# Mutating a nanobody against a bacterial anti-sigma factor antagonist

The target was a bacterial anti-sigma factor antagonist, possibly a single domain of the full protein. The site was a mostly helical surface, with exposed hydrophobic side chains bordered by polar and charged ones. Every structure and binding outcome described here was computed, and none was measured.

Target sequence: MKVTTRQVDGVTILDLSGRITLGEGSVQLRDAVRDLLAKGQKQILLNLGDVNYIDSSGIGELVSAFTTVHNQGGDLKLLNLTKKVHDLLQITKLYTVFDIKDDEASAIASFAR

Starting nanobody (VHH) sequence: EVQLVESGGRLVRTGGSLRLSCAASGSISSIKAMGWFRQAPGKEREVVALIHTADGTTWHADFVKGRFTISRDNAKNTVYLQMNSLKPEDTAVYYCAASTPDRPLGYWGQGTQVTVSS

Predicted structure:
């Protein structure tokens, strides 16, 4: 999985590309979020626009990342779910667990108010 | 305003079984999902299992599949975690959590300690 980082208006954006699966993908997500929190970045937007698959381990890591950020007084939001990931979250009924946005500008604004 | 109270954590031997309970109160009609998390000393809190309240759809982490089962008693607004074949690695504080549309995973209990001894 490829991970790149951007900063816009106090929000840190992780642009994820590929698969969030057991092993590399899930570890990369966990490490990226931990690194941001260690640097004091607590307003985190995960751009999933190029994520084409998530397995059970990837789902667990997303939930754990969300709760870890929230427990430190921050917010973590998901952006631009692909059709495949969106359908997976609908079938598994996990969409109610996450804060999901479909537009980057409005997602960034939602961290402020 | 949702309040969650966990119970049932105790000391058990390796290979033993335990059932945790989480009672929800307050604005419970707004709850869309509930779940169990755990946090071992020096480790990050991790998701164990989730259940969707409307249709009972469940999800379990790979490290507990076949051993732990989340369930819900709709009449009592209580979720359970049945824990079988316990290992020392399962030693942790177990937390109940709930999601509403306005506050995804925004409600948490105080936790219940589970200790698995050799």

Numbering runs sequentially along each chain and follows no antibody scheme. The hydrophobic part of the target's site comprised I59, V63, F66, L94 and V97, with the charged R34, K93 and D99 around it.

In the starting model, the nanobody's framework residues F37, V47 and W108 together covered target G60, V63 and T67. Framework E44 formed a salt bridge with target R34, and framework D62 hydrogen-bonded to target S56. From CDR2, L50 met target L94, W59 lay against target I59 and G60, and H52, D55 and T57 gathered around target K93. CDR3 placed P104 and L105 on target F66 and its neighbours, while K32 of CDR1 reached target T96.

Each variant carried one mutation on the working design, meaning the best design up to that point.

## 1. L105P

L105P in CDR3 was predicted to impair binding severely. The leucine had rested on target F66 and V97, and with proline the nanobody could not be placed reliably. Proline has less reach and restricts the backbone, so it may have both removed hydrophobic packing and distorted the loop.

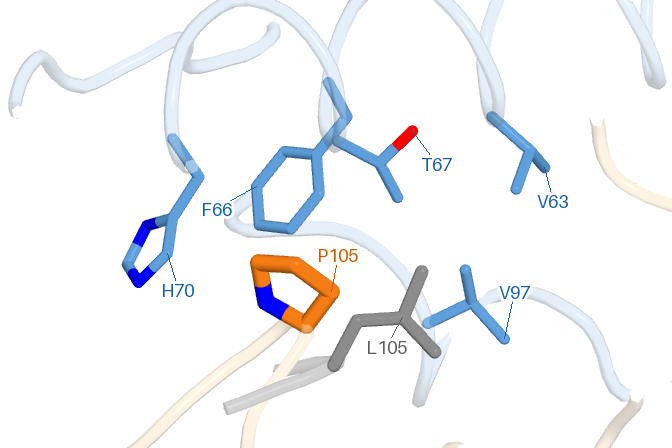
L105P laid onto the earlier design's pose, with the old side chain in gray, the new one in orange, and target V63, F66, T67, H70 and V97 in blue. Only one of the repeated predictions is pictured each time, with dashes for its possible hydrogen bonds; the text follows the consensus of the predictions, so the two can differ.

## 2. L50Q

L50Q in CDR2 scored below the working design. Leucine had met target L94, whereas the glutamine variant gave no trustworthy model of the complex. An amide on this hydrophobic surface would probably have given up water without finding good hydrogen-bond partners.

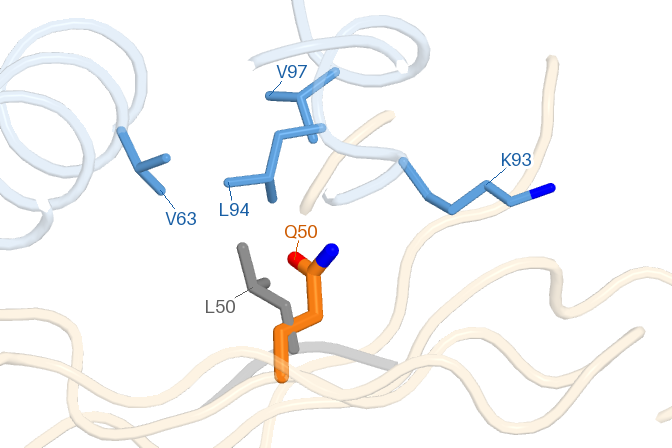
L50Q with target V63, K93, L94 and V97.

## 3. T57D

T57D, also in CDR2, was predicted to impair binding. Threonine had lain against target T92 and K93. Aspartate can pair with lysine, but the binding mode became uncertain and offered no evidence of such a pair. A second carboxylate near binder D55 may have been a poor exchange for threonine's packing.

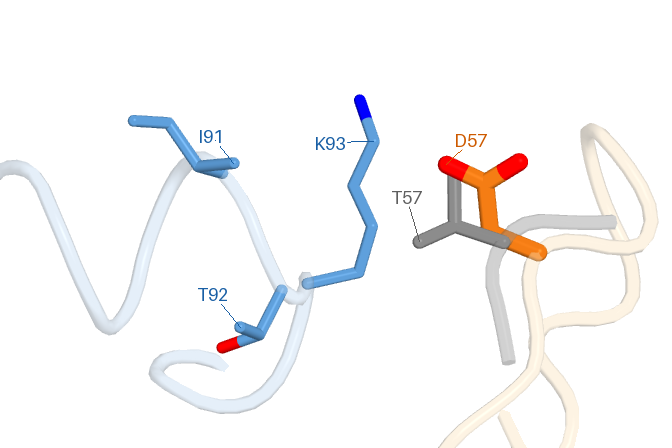
T57D beside target I91, T92 and K93.

## 4. P104L

P104L in CDR3 scored about level with the working design and was not kept. Leucine preserved proline's contacts with target F66, F98 and D99 and added V97. Elsewhere, binder H52 reached target T96, while binder L50 left target L94. The gains and the loss may simply have cancelled.

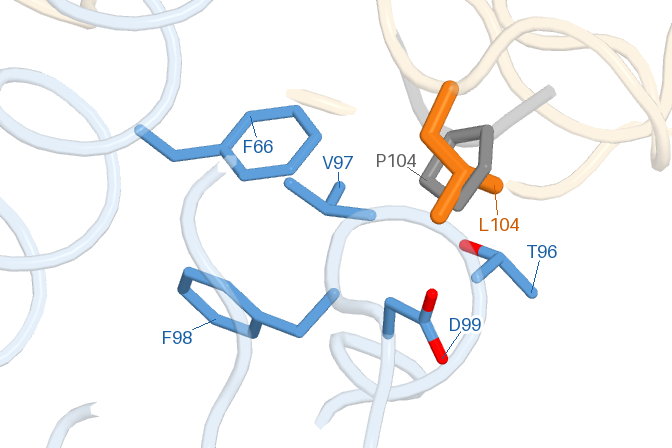
P104L among target F66, T96, V97, F98 and D99.

## 5. T53V

T53V in CDR2 was predicted to improve binding and entered the working design. Neither residue made a lasting contact with the target, so the contacts did not explain the gain. Exchanging a hydroxyl for a methyl group might have helped the loop settle.

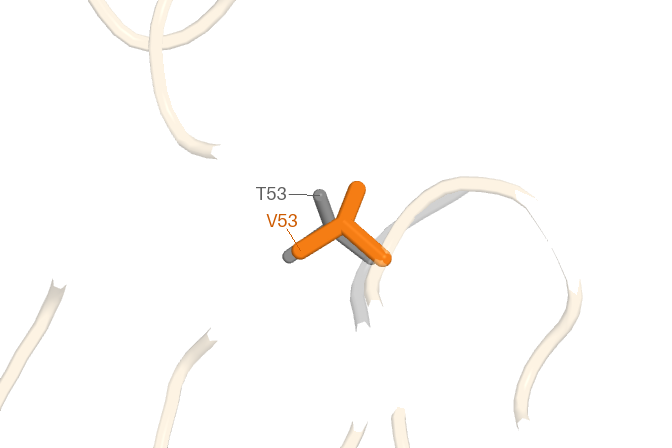
T53V, with no target residue close enough to be drawn.

## 6. S99Y

S99Y in CDR3 scored far below the working design. Serine had only grazed target T96 and V97, and tyrosine left the complex without a dependable arrangement. The likeliest reading was that the space around the serine could not take an aromatic ring.

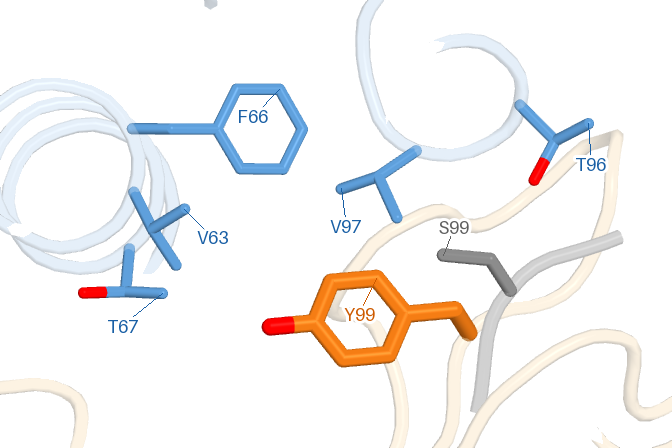
S99Y with target V63, F66, T67, T96 and V97.

## 7. P104R

P104R scored above the working design and was carried forward with T53V. Arginine retained the contacts with target F66, F98 and D99, added V97, and hydrogen-bonded to the F98 backbone. Binder L50 gained target V63, while binder K32 and D55 lost their packing against target T96 and K93, respectively.

Leucine at this position had reached the same target residues without benefit, which pointed to the backbone hydrogen bond as the useful difference. Arginine can pack with its long aliphatic stem while donating hydrogen bonds from its tip.

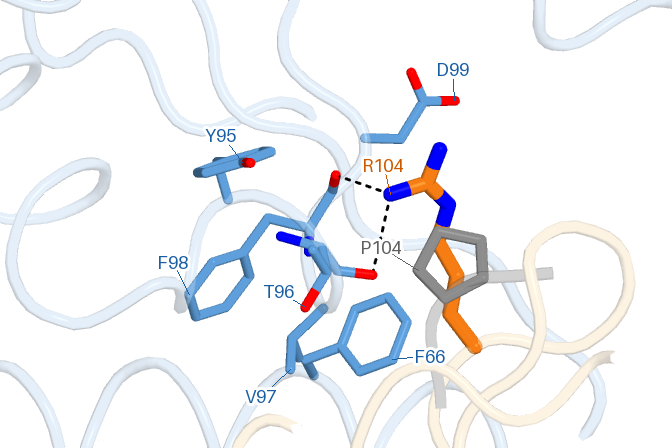
P104R alongside target F66 and the stretch from Y95 to D99.

## 8. H52D

H52D in CDR2 was predicted to impair binding. Aspartate touched target K93, as histidine had, but formed no salt bridge with it. Binder E44 gained packing on target R34, while binder L50 lost target V63 and binder T57 lost target T92. The histidine may have helped to keep its CDR2 neighbours seated.

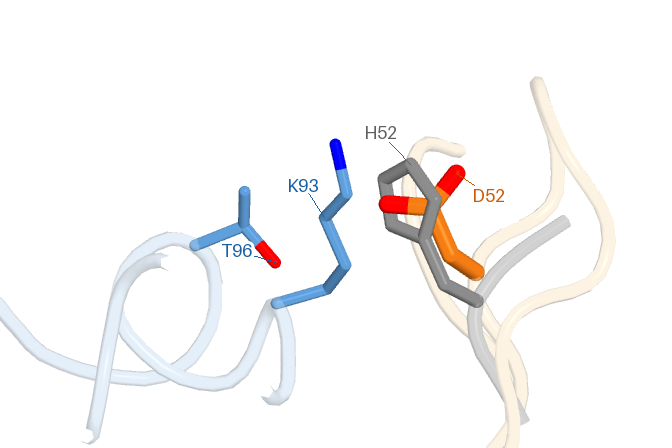
H52D near target K93 and T96.

## 9. T57I

With T57I, the nanobody scored below the working design. Threonine had contacted both T92 and K93 of the target, and isoleucine kept only K93. Since both side chains are β-branched, the extra bulk or the missing hydroxyl was the probable cause.

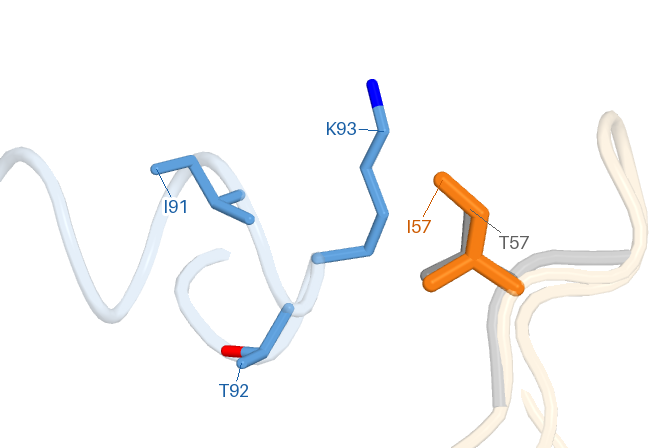
T57I next to target I91, T92 and K93.

## 10. L105M

L105M was predicted to impair binding greatly. Methionine stayed on target V97 but exchanged F66 for T67. Hydrophobicity alone was apparently insufficient here, and the branched leucine probably fitted against the target's phenyl ring better than a flexible, unbranched chain could.

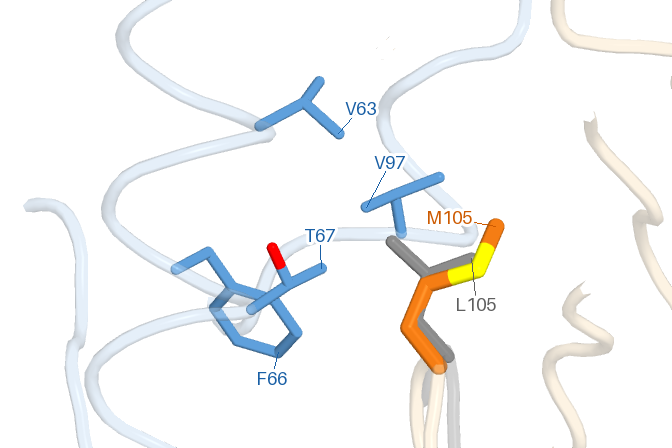
L105M with target V63, F66, T67 and V97.

## 11. T57Y

T57Y scored far below the working design. Where threonine had sat against target T92 and K93, tyrosine yielded no convincing placement of the nanobody. Taken with the aspartate and isoleucine results, this suggested a preference for a small, uncharged side chain.

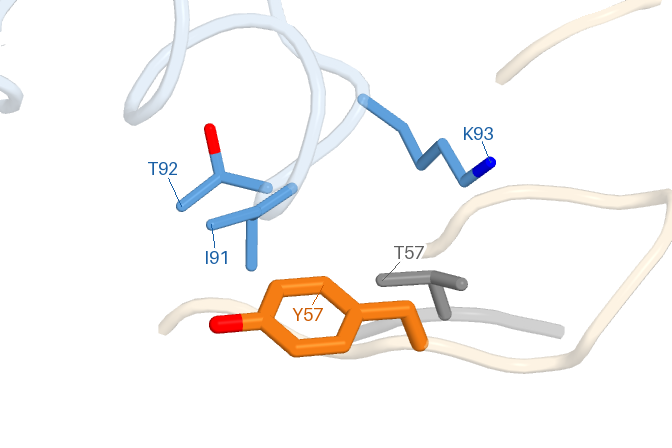
T57Y beside target I91, T92 and K93.

## 12. W59V

W59V in CDR2 was predicted to impair binding sharply. Tryptophan had covered target I59 and G60 and hydrogen-bonded to S56, and the valine variant could not be modelled on the target with confidence. A glycine in a helix leaves a flat patch well suited to a broad ring. Valine probably could not span that patch, and its side chain has no hydrogen-bond donor.

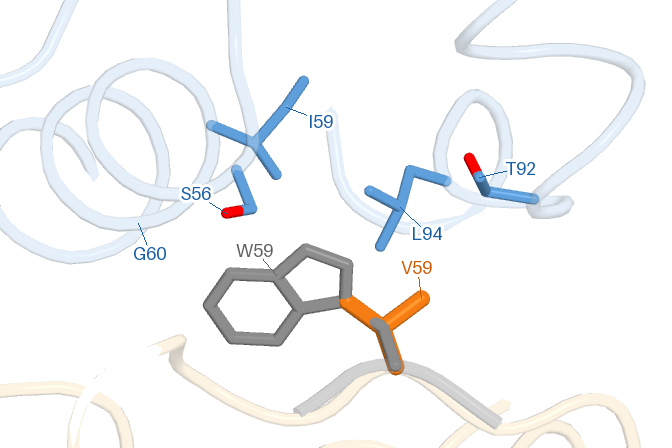
W59V with target S56, I59, G60, T92 and L94.

## 13. D55G

The CDR2 mutation D55G scored below the working design. Aspartate had formed a salt bridge with target K93, whereas glycine made no persistent contact. New packing of binder H52 on target T96 and binder L105 on target T67 did not compensate. The lost charge pair was the simplest explanation, perhaps together with a looser loop.

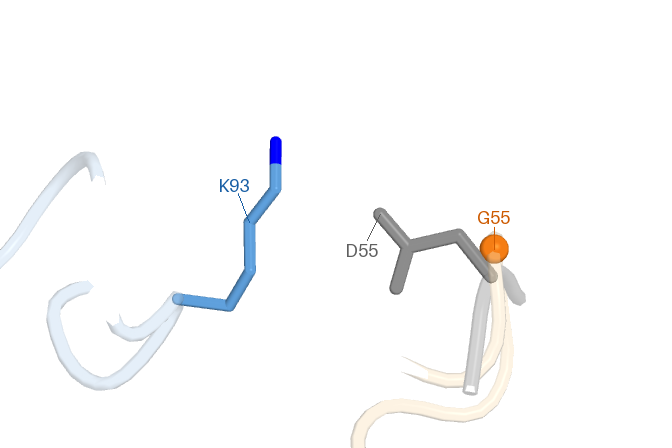
D55G and target K93.

## 14. H52W

H52W was predicted to impair binding. Histidine had merely leaned on target K93. Tryptophan kept that contact, reached L94, and hydrogen-bonded to T96 and the K93 backbone, while binder L105 picked up target T67. However, binder L50 lost target V63 and L94, and binder T57 lost target T92. The large ring seemed to gain its contacts at the expense of the same neighbours that H52D had disturbed.

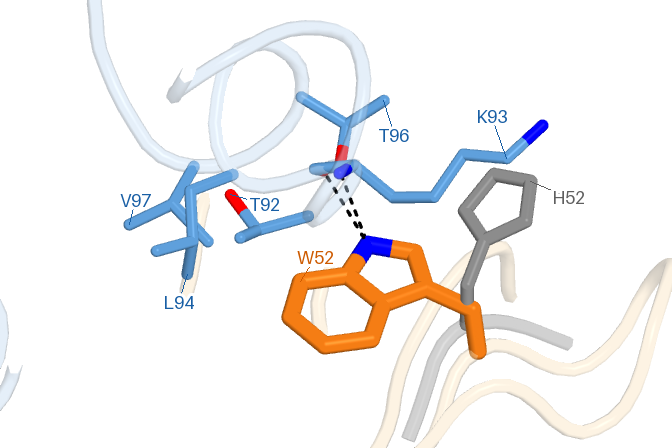
H52W among target T92, K93, L94, T96 and V97.

## 15. L105W

L105W scored far below the working design. Tryptophan held on to target F66 but traded V97 for T67. Binder H52 gained a hydrogen bond to target T96, and binder D55 regained packing on target K93. The indole was probably too large for the space that leucine had filled.

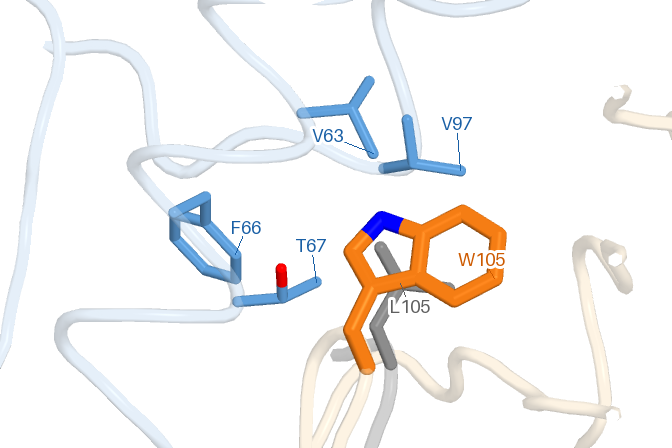
L105W with target V63, F66, T67 and V97.

## 16. D102S

D102S in CDR3 was predicted to improve binding and joined T53V and P104R in the working design. Neither aspartate nor serine engaged the target consistently, leaving the gain unexplained by contacts. One possibility was that removing a negative charge helped a loop that lay near target D99.

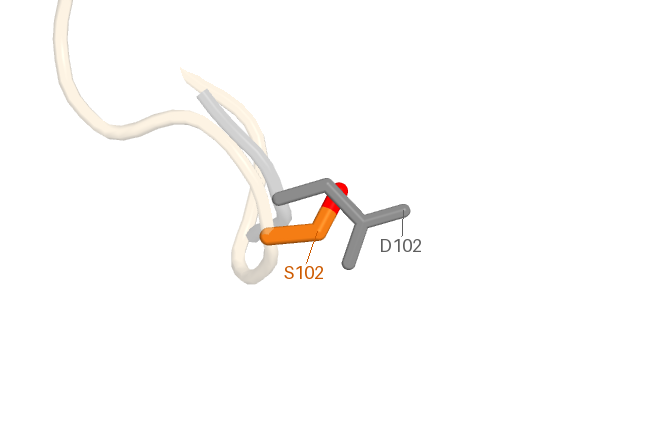
D102S, with no target residue near enough to be shown.

## 17. K32Q

K32Q in CDR1 scored above the working design and was kept. Lysine by then had no stable contact with the target, and glutamine restored packing against target T96. Binder S99 also gained a hydrogen bond to the backbone of target T96 and packing on V97, while binder E44 packed against target R34. The shorter, neutral side chain may have let CDR1 and CDR3 settle closer to the surface.

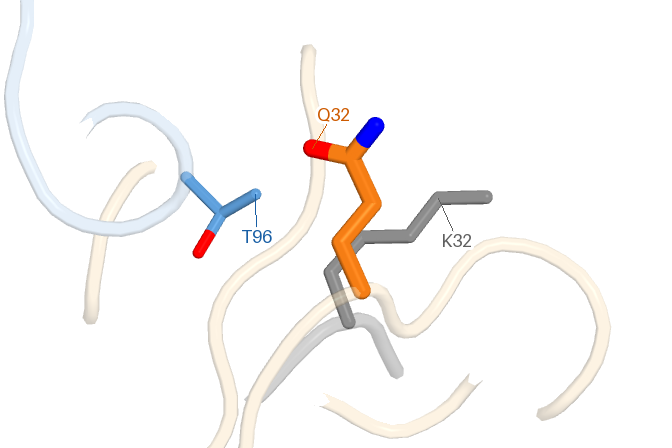
K32Q beside target T96.

## 18. L105W

L105W, this time on a design that included D102S and K32Q, was again predicted to impair binding severely. Tryptophan kept both F66 and V97 of the target and added T67. Yet binder Q32 lost target T96, binder S99 lost its hydrogen bond to that residue's backbone, and binder T57 lost target T92. The ring appeared to fit only by displacing other parts of the interface.

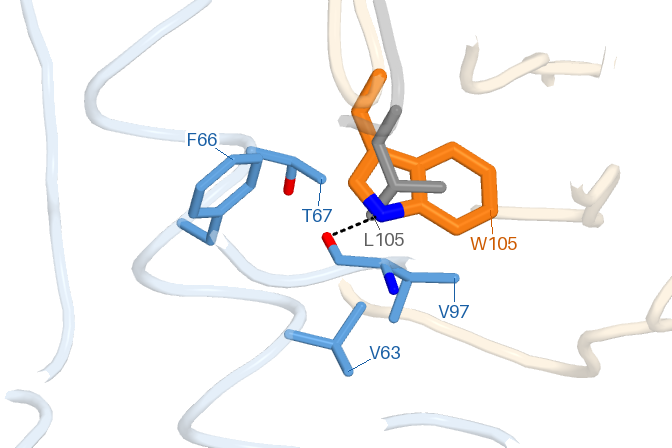
L105W alongside target V63, F66, T67 and V97.

## The final design

The best design was K32Q+T53V+D102S+P104R. It scored far above the starting nanobody, and its interface was predicted with confidence.

Final sequence: EVQLVESGGRLVRTGGSLRLSCAASGSISSIQAMGWFRQAPGKEREVVALIHVADGTTWHADFVKGRFTISRDNAKNTVYLQMNSLKPEDTAVYYCAASTPSRRLGYWGQGTQVTVSS

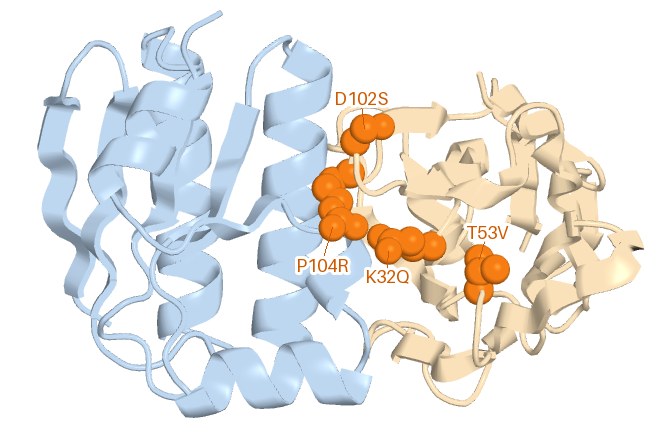
The whole final complex, with the target in pale blue, the binder in pale orange, and the side chains of K32Q+T53V+D102S+P104R as orange spheres.

## What this target wants from a binder

The predictions favored closely fitted hydrophobic cover on the target's helices. That meant leucine at binder position 105 against target F66 and V97, tryptophan at binder 59 over target I59 and G60, and leucine at binder 50 near target V63. Framework F37, V47 and W108 completed the cover, with E44 and D62 meeting target R34 and S56, although these framework positions were never varied.

Around target K93, the models preferred the original CDR2 side chains: an acid at 55 for the salt bridge, a medium-sized histidine at 52 and a small, neutral threonine at 57. Along target T96 to D99, they favored hydrogen bonds to the backbone, supplied by binder R104 and S99, with a neutral Q32 alongside. Binder V53 and S102 were also preferred, presumably through indirect effects.

The predictions argued against large aromatics at binder positions 52, 57, 99 and 105, against new acids at 52 or 57, and against removing the acid at 55. They likewise disfavored glutamine at 50, valine at 59, and proline or even methionine at 105. Extra contacts from one side chain did not reliably improve predicted binding, so each mutation was best judged together with what its neighbours gained or lost.